The starting design is a 72-residue minibinder that rests two helices against a DUF2787 domain-containing protein from Gammaproteobacteria. All structures and binding outcomes described here are computational estimates, and none has been measured.

Target sequence: MNRKMTIHQSGLRLSVSQAFLNILYDVLPPHPDIPSATLIHFRDPKYTAEQGGFHPVEIRLLSRPDGWHFDYLTDFSYVGGPWPELEKELDISWRHPYVWHYLMGDIDAEEGSALFELWQRNFIRYWKMKIYTVSVHQER

Starting design: MEEKIKQFGEASSVAERLALIAALAAEAAKSPAFSDEEKQKVKEFQDKVAEIVKEHDKVGDELVAELERLAQ

Predicted complex (target, then binder):
């Protein structure tokens, strides 16, 4: 059976590259028949506040009858201070909707799309460089 | 090779932040409160950031190509 497994946007219309989508298709499980959420983590196991490294990424997709739908995409970084912890850096929510960056707060869709284009190019390069350990968790 | 990849990742973080700052400065410069001279300085900053991003993209593409060649 040929199921439609395409990933859609609702709420936001950002410039999303096919190369980025292809990475997601490669790591996503089979599309479930019932509504659910899938959480994908891309992590550099060497990333620490002291050593630096590649910022972790969390992407949440919702399954619906017409395929996958973006819910949110967030990357994290250790932001300074004497007890650095991972904090949201870029946070994109299709559902609310918003594009947000910790340095600038809420960003309009035009600037958000331009930033996301550069972010995607870098993410795709990191993927090709084999940086990430990937984990996938399907919620009920 | 591992060190080059790490340096590229650090440069990527800087490039993303610069691109964001340049875009927001350009939006702010649309205000009629900015003089023509101030708008020109913002444009010059935008142009410098665009060149940095272009050079960063080139380095990234060359590094990926080298890694793919070595993996054959």
């Amino acid at each position: 059976m040929n199921r439609k497994m395409t990933i859609h946007q609702s709420g936001l219309r950002l410039s999303v590259s096919q190369a980025f989508l292809n990475i997601l298709y490669d790591v996503l499980p089979p599309h479930p028949d019932i509504p659910s959420a899938t959480l994908i983590h891309f992590r550099d196991p060497k990333y620490t506040a002291e050593q630096g490294g590649f910022h972790p990424v969390e992407i949440r997709l919702l399954s619906r009858p017409d395929g996958w739908h973006f819910d949110y995409l967030t990357d994290f970084s250790y932001v300074g201070g004497p007890w650095p912890e991972l904090e949201k850096e870029l946070d994109i929510s299709w559902r609310h909707p918003y594009v947000w960056h910790y340095l600038m707060g809420d960003i309009d869709a035009e600037e958000g799309s331009a930033l996301f284009e550069l972010w995607q190019r870098n993410f795709i390069r990191y993927w090709k460089m084999k940086i990430y350990t990937v984990s996938v968790h399907q919620e009920r | 090779m591992e060190e080059k990849i790490k340096q590229f990742g650090e440069a990527s973080s800087v490039a993303e932040r610069l691109a964001l700052i340049a875009a927001l400065a350009a939006e702010a410069a649309k205000s009629p409160a900015f003089s023509d001279e101030e708008k020109q300085k913002v444009k010059e900053f935008q142009d410098k950031v665009a060149e940095i991003v272009k050079e960063h993209d080139k380095v990234g593409d060359e590094l990926v190509a080298e890694l793919e060649r070595l993996a054959q």

Binder helix 1 runs from target F54 and M129, past N122 and Y126, to a largely hydrophobic patch around M104 and L115 and an acidic edge at D108 and E111. Binder helix 2 follows the target helix bearing R121, R125 and M129. Each round mutates the parent sequence, meaning the best binder so far, and is compared with it.

## Round 1: G9W and L20S

With G9W and L20S, the binder is predicted to fall far short of the parent sequence. G9 only grazes target F54 and Y126, whereas W9 lies against the target loop from G52 to H55. S20 hydrogen-bonds to target H101 but gives up leucine's contacts with target I107 and L115. Binder S12 also loses target N122. This pairing alone cannot separate the mutations' effects.

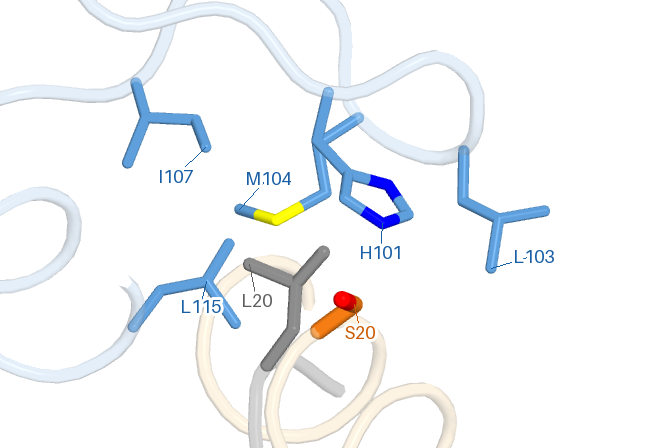
L20S beside target H101, M104, I107 and L115, with the old side chain gray, the new one orange and target residues blue. In every panel, a dashed line is a polar contact in that particular model; the discussion ignores those that don't recur across predictions.

## Round 2: G9W

The binder bearing G9W alone is expected to stick to the target far less well than the parent sequence. Tryptophan adds packing against target G53, F54 and Y126, but hydrogen bonds from binder K6 to the target Q51 backbone and from binder S12 to target N122 disappear. The rigid ring may push this stretch of helix out of position.

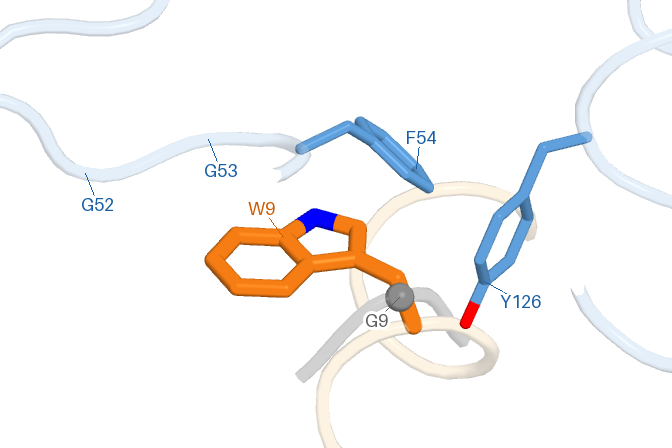
G9W beside target G52, G53, F54 and Y126.

## Round 3: D57W and L67K

Our model suggests that D57W with L67K severely hinders recognition of the target. In the parent, D57 forms salt bridges with target R121 and R125, and L67 rests on target M129. The variant cannot be placed reliably, but removing a complementary charge and putting a charge at a hydrophobic contact are both plausible costs.

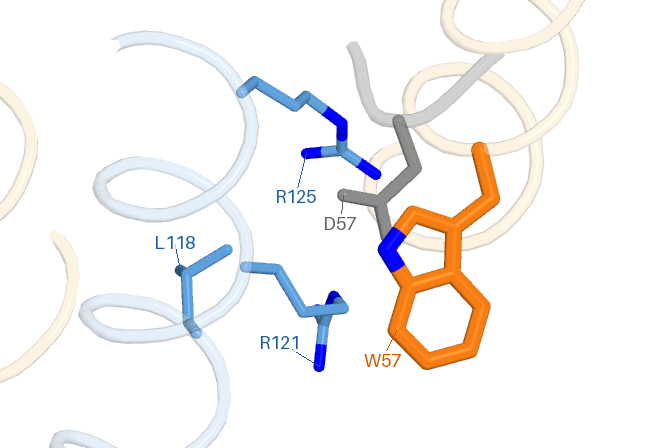
D57W laid onto the parent's pose, near target L118, R121 and R125.

## Round 4: L20Y and D61E

Together, L20Y and D61E are predicted to be highly unfavorable for binding. Y20 keeps leucine's contacts with target H101, M104 and L115 but loses I107, while E61 preserves the salt bridge to target R125. Binder S12 parts from target N122, and binder E16 from target W119. This suggests a disturbed central interface, for which either mutation could be responsible.

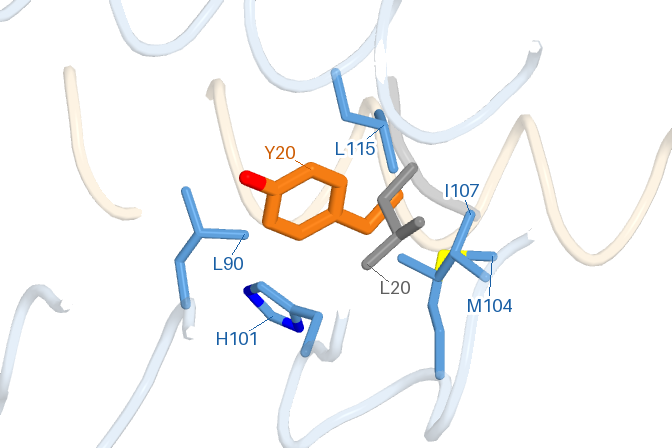
L20Y among target L90, H101, M104, I107 and L115.

## Round 5: I5V and D61Y

Assessed with I5V and D61Y, the modelled binder greatly underperforms the parent sequence. I5 originally sits against target F54 and M129, and D61 pairs with target R125. No dependable pose emerges for the variant. Valine offers less hydrophobic surface and tyrosine lacks the negative charge, so both may contribute.

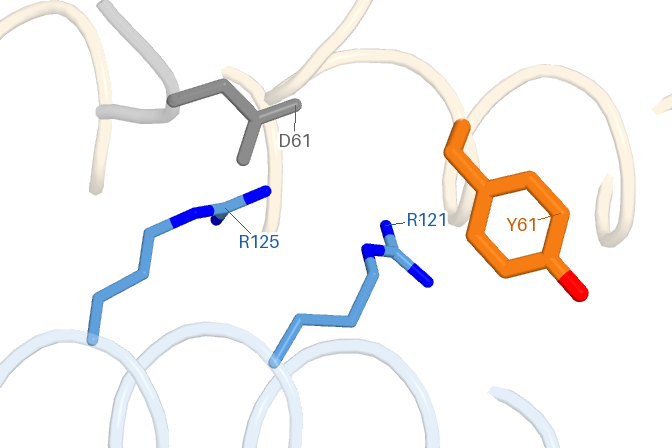
D61Y superimposed on the parent's pose, near target R121 and R125.

## Round 6: S12N

The binder bearing S12N is predicted to hold the target far more weakly than the parent sequence. S12 nestles against target N122 and Y126 and hydrogen-bonds to both. Although asparagine is also polar, it may be too large for this spot; its own contacts remain uncertain.

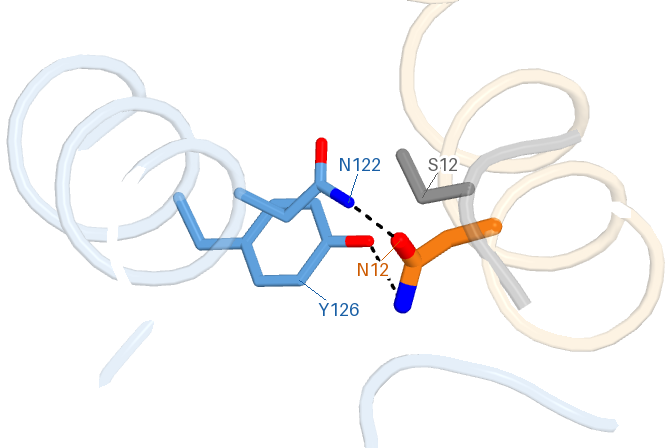
S12N beside target N122 and Y126.

## Round 7: E16D

Our model suggests that E16D strongly hinders target recognition. D16 retains the contact with target L118 and the hydrogen bond to target N122, and it avoids the like charge of target D75. However, it no longer reaches target W119, binder S12 loses its hydrogen bond to target N122, and binder V53 leaves target L118. Side-chain length appears to matter here.

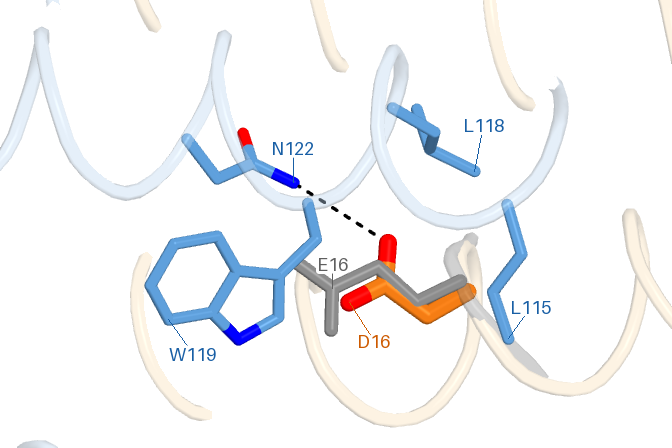
E16D among target L115, L118, W119 and N122.

## Round 8: E2W and V64I

E2W with V64I is computed to be roughly neutral for binding. Binder position 2 exchanges a salt bridge with target K46 for packing against target K46 and F54. Like valine, I64 touches target R125, K128 and M129. Neither mutation is carried forward.

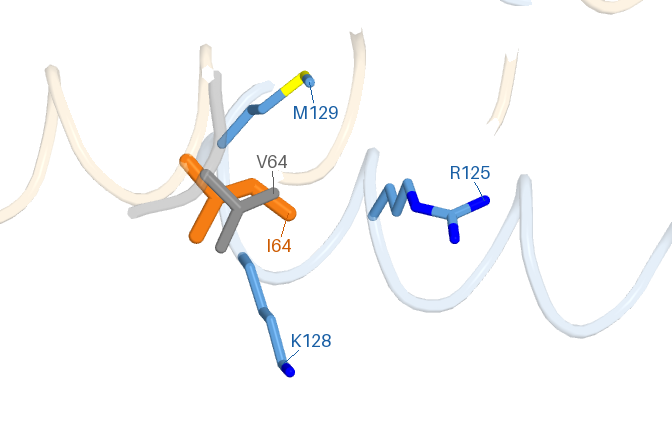
V64I beside target R125, K128 and M129.

## Round 9: D57W

Assessed with D57W alone, the binder is predicted to perform far below the parent sequence. Its placement is unresolved, but tryptophan cannot reproduce aspartate's salt bridges to target R121 and R125. Lost charge pairing, added bulk or both probably explain a penalty that arises even without L67K.

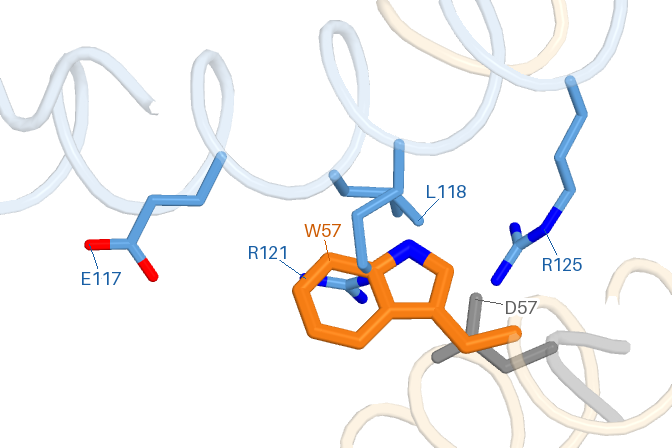
D57W overlaid on the parent's pose, near target E117, L118, R121 and R125.

## Round 10: E27Q

The binder bearing E27Q is expected to stick to the target better than the parent sequence. E27 places a negative charge near target D108 and E111. Glutamine, similar in size but neutral, packs against target I107, D108 and E111 and hydrogen-bonds to the D108 backbone. Relief of repulsion and these contacts likely outweigh losses elsewhere, including the hydrogen bond from binder K6 to target Q51. E27Q joins the parent sequence.

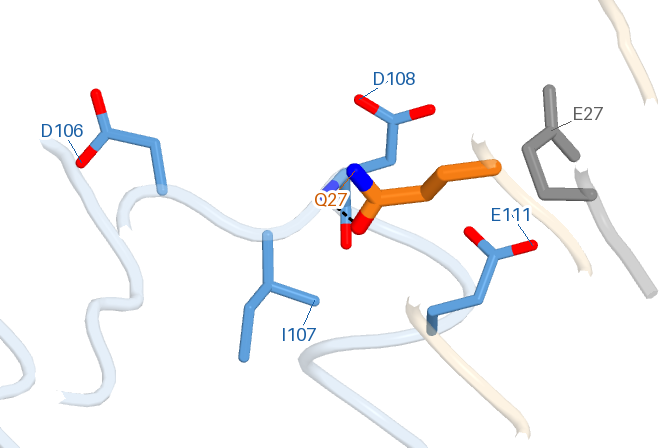
E27Q beside target D106, I107, D108 and E111.

## Round 11: L20F

Our model suggests that L20F has little effect on target recognition. Phenylalanine keeps contact with target H101, M104 and L115 while losing L103 and I107, and binder R17 picks up target L103. The patch seems to accommodate an aromatic ring without rewarding it, and the parent keeps leucine.

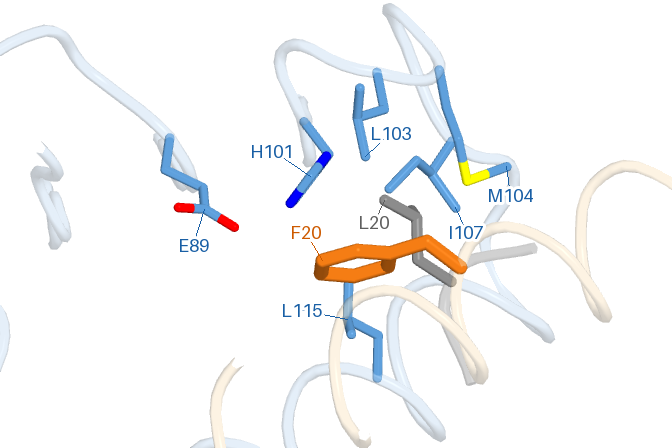
L20F among target H101, L103, M104, I107 and L115.

## Round 12: A23D

A23D is predicted to be very unfavorable for binding. The methyl group of A23 lies against target E111. The variant has no trustworthy pose, but aspartate would presumably bring a repelling charge to the target's acidic edge.

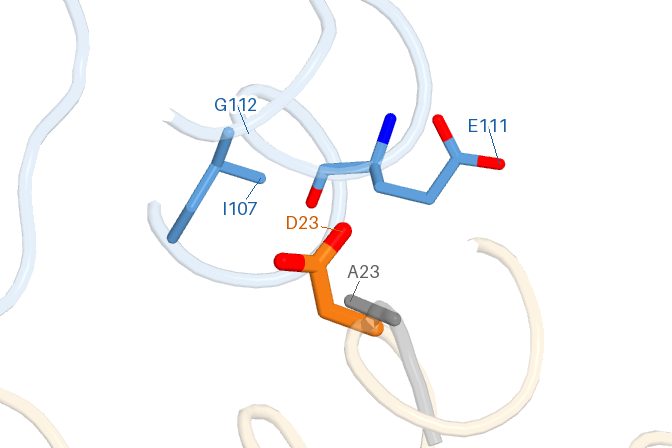
A23D laid onto the parent's pose, near target I107, E111 and G112.

## Round 13: I21M and G60N

With I21M and G60N, the modelled binder underperforms the parent sequence by a wide margin. In the parent, I21 contacts target M104 and G60 just brushes target R125. Asparagine might crowd that arginine, or methionine might fit poorly, but without a reliable structure or separate variants the cause stays open.

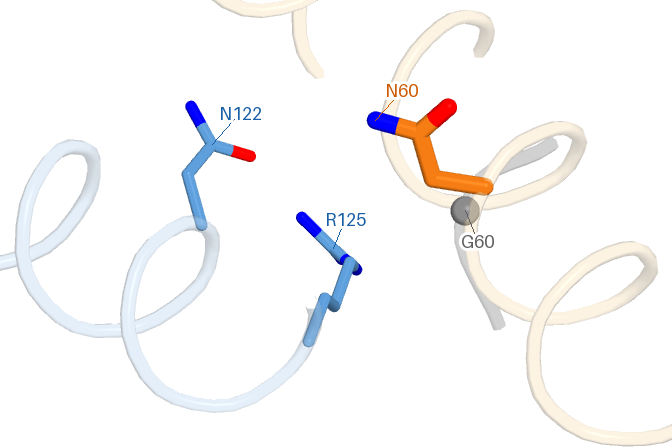
G60N beside target N122 and R125.

## Round 14: G9M

The binder bearing G9M is predicted to stick about as well as the parent sequence. Methionine gains packing against target G53 and F54, while binder S12 and E16 lose packing against target Y126 and W119, respectively. A flexible chain may fit here more easily than tryptophan does. G9M is not retained.

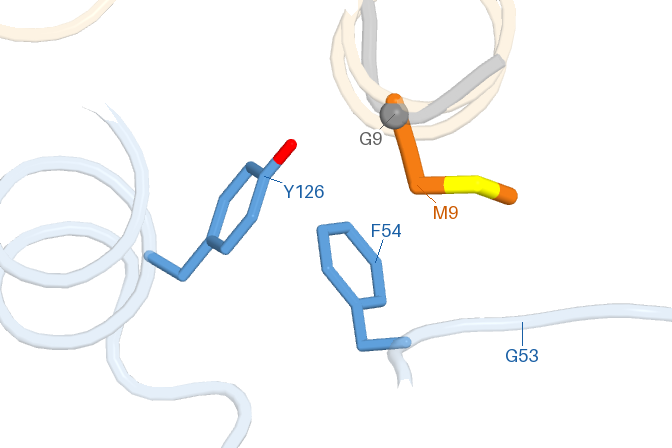
G9M beside target G53, F54 and Y126.

## Round 15: S12E

Our model suggests that S12E hinders recognition of the target. E12 keeps serine's hydrogen bond to target Y126 and lies against target N122, but binder E16 loses its hydrogen bond to that asparagine and its contact with target W119. As with S12N, a larger side chain seems ill suited to this site.

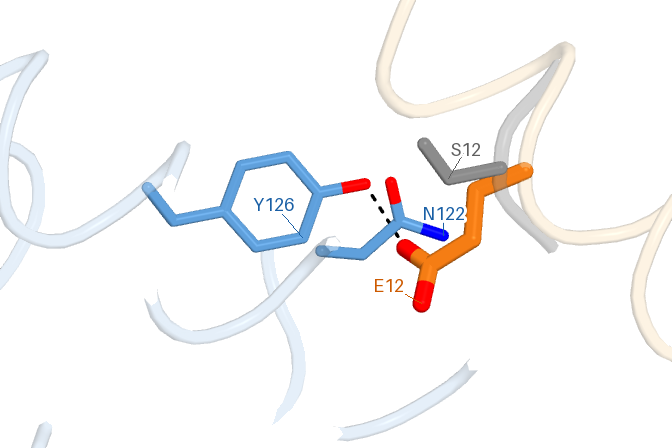
S12E beside target N122 and Y126.

## Round 16: D61R

D61R is computed to be strongly unfavorable for binding. The salt bridge to target R125 gives way to neighboring positive charges, and binder D57 stops packing against the same arginine. Repulsion is the likely cause, consistent with the poor showing of the variant containing D61Y, which also lacks this acid.

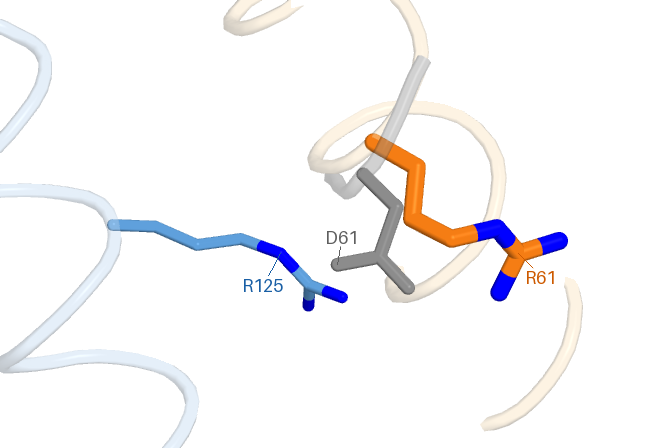
D61R beside target R125.

## Round 17: E16Q and R17K

Assessed with E16Q and R17K, the binder is predicted to perform like the parent sequence. Q16 still reaches target L118 and W119, shedding both the like-charge encounter with target D75 and the hydrogen bond to target N122. K17 touches target L103 but lacks arginine's salt bridge to target E89. Gains and losses may cancel, and the parent is unchanged.

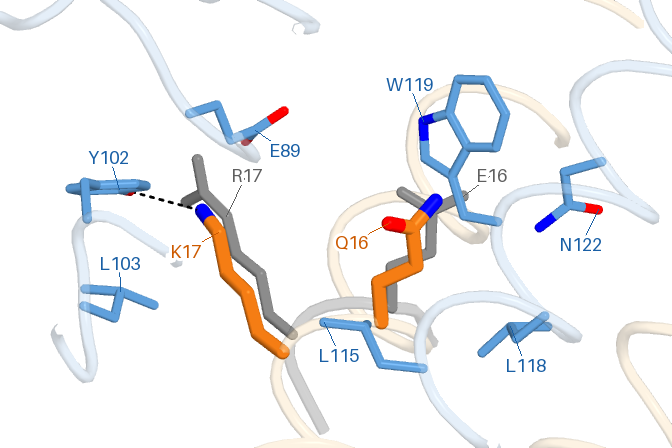
E16Q and R17K among target E89, L103, L118, W119 and N122.

## Round 18: L20A and L67I

The binder bearing L20A and L67I is expected to hold the target better than the parent sequence. A20 keeps target H101 and L115 but relinquishes L103, M104 and I107. I67 rests on target M129 as leucine does, and binder R17 regains target L103. These contacts do not clearly explain the gain, and neither mutation can be credited alone. Both are carried forward.

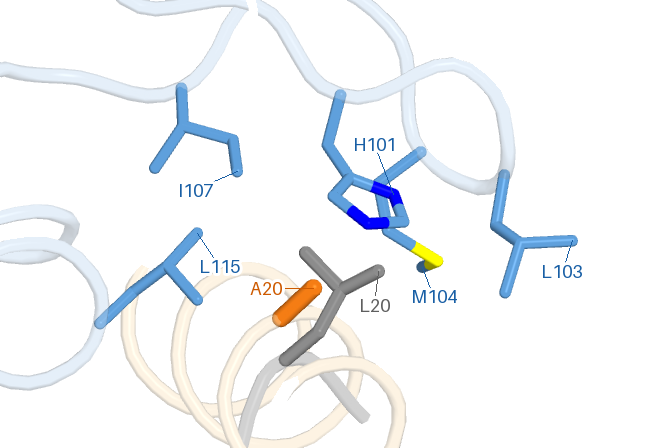
L20A among target H101, L103, M104, I107 and L115.

## The final design and what the target favors

The best design carries L20A, E27Q and L67I. It has a confidently modelled interface and is predicted to bind far better than the starting design.

Final sequence: MEEKIKQFGEASSVAERLAAIAALAAQAAKSPAFSDEEKQKVKEFQDKVAEIVKEHDKVGDELVAEIERLAQ

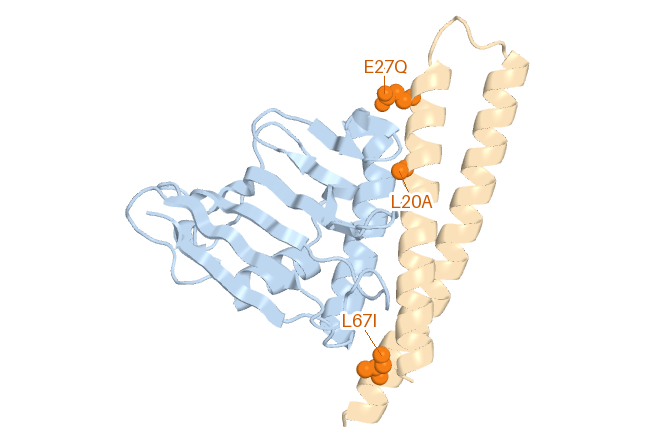
The whole final complex, with the target pale blue, the binder pale orange and side chains that differ from the start shown as orange spheres.

The predictions favor a binder that respects the target's charged regions. Aspartates at binder positions 57 and 61 suit the basic patch at target R121 and R125. Opposite target D108 and E111, uncharged binder A23 and Q27 are preferred to acids, and in the final model binder K30 forms salt bridges with target E110 and E111.

At the center, the models favor a small serine at binder position 12, facing target N122 and Y126, and a side chain of glutamate's length at position 16, against target L118 and W119. Hydrophobic contacts flank this center: binder I5, F8, L63, V64 and I67 surround target M129, while binder I21 and L24 cover target M104, though none of these positions is varied alone. Alanine suffices at binder position 20, at least alongside I67.

The predictions argue against tryptophan at binder position 9 or 57, a larger residue at 12, a shorter one at 16, acids at 23 or 27, and a positive charge at 61.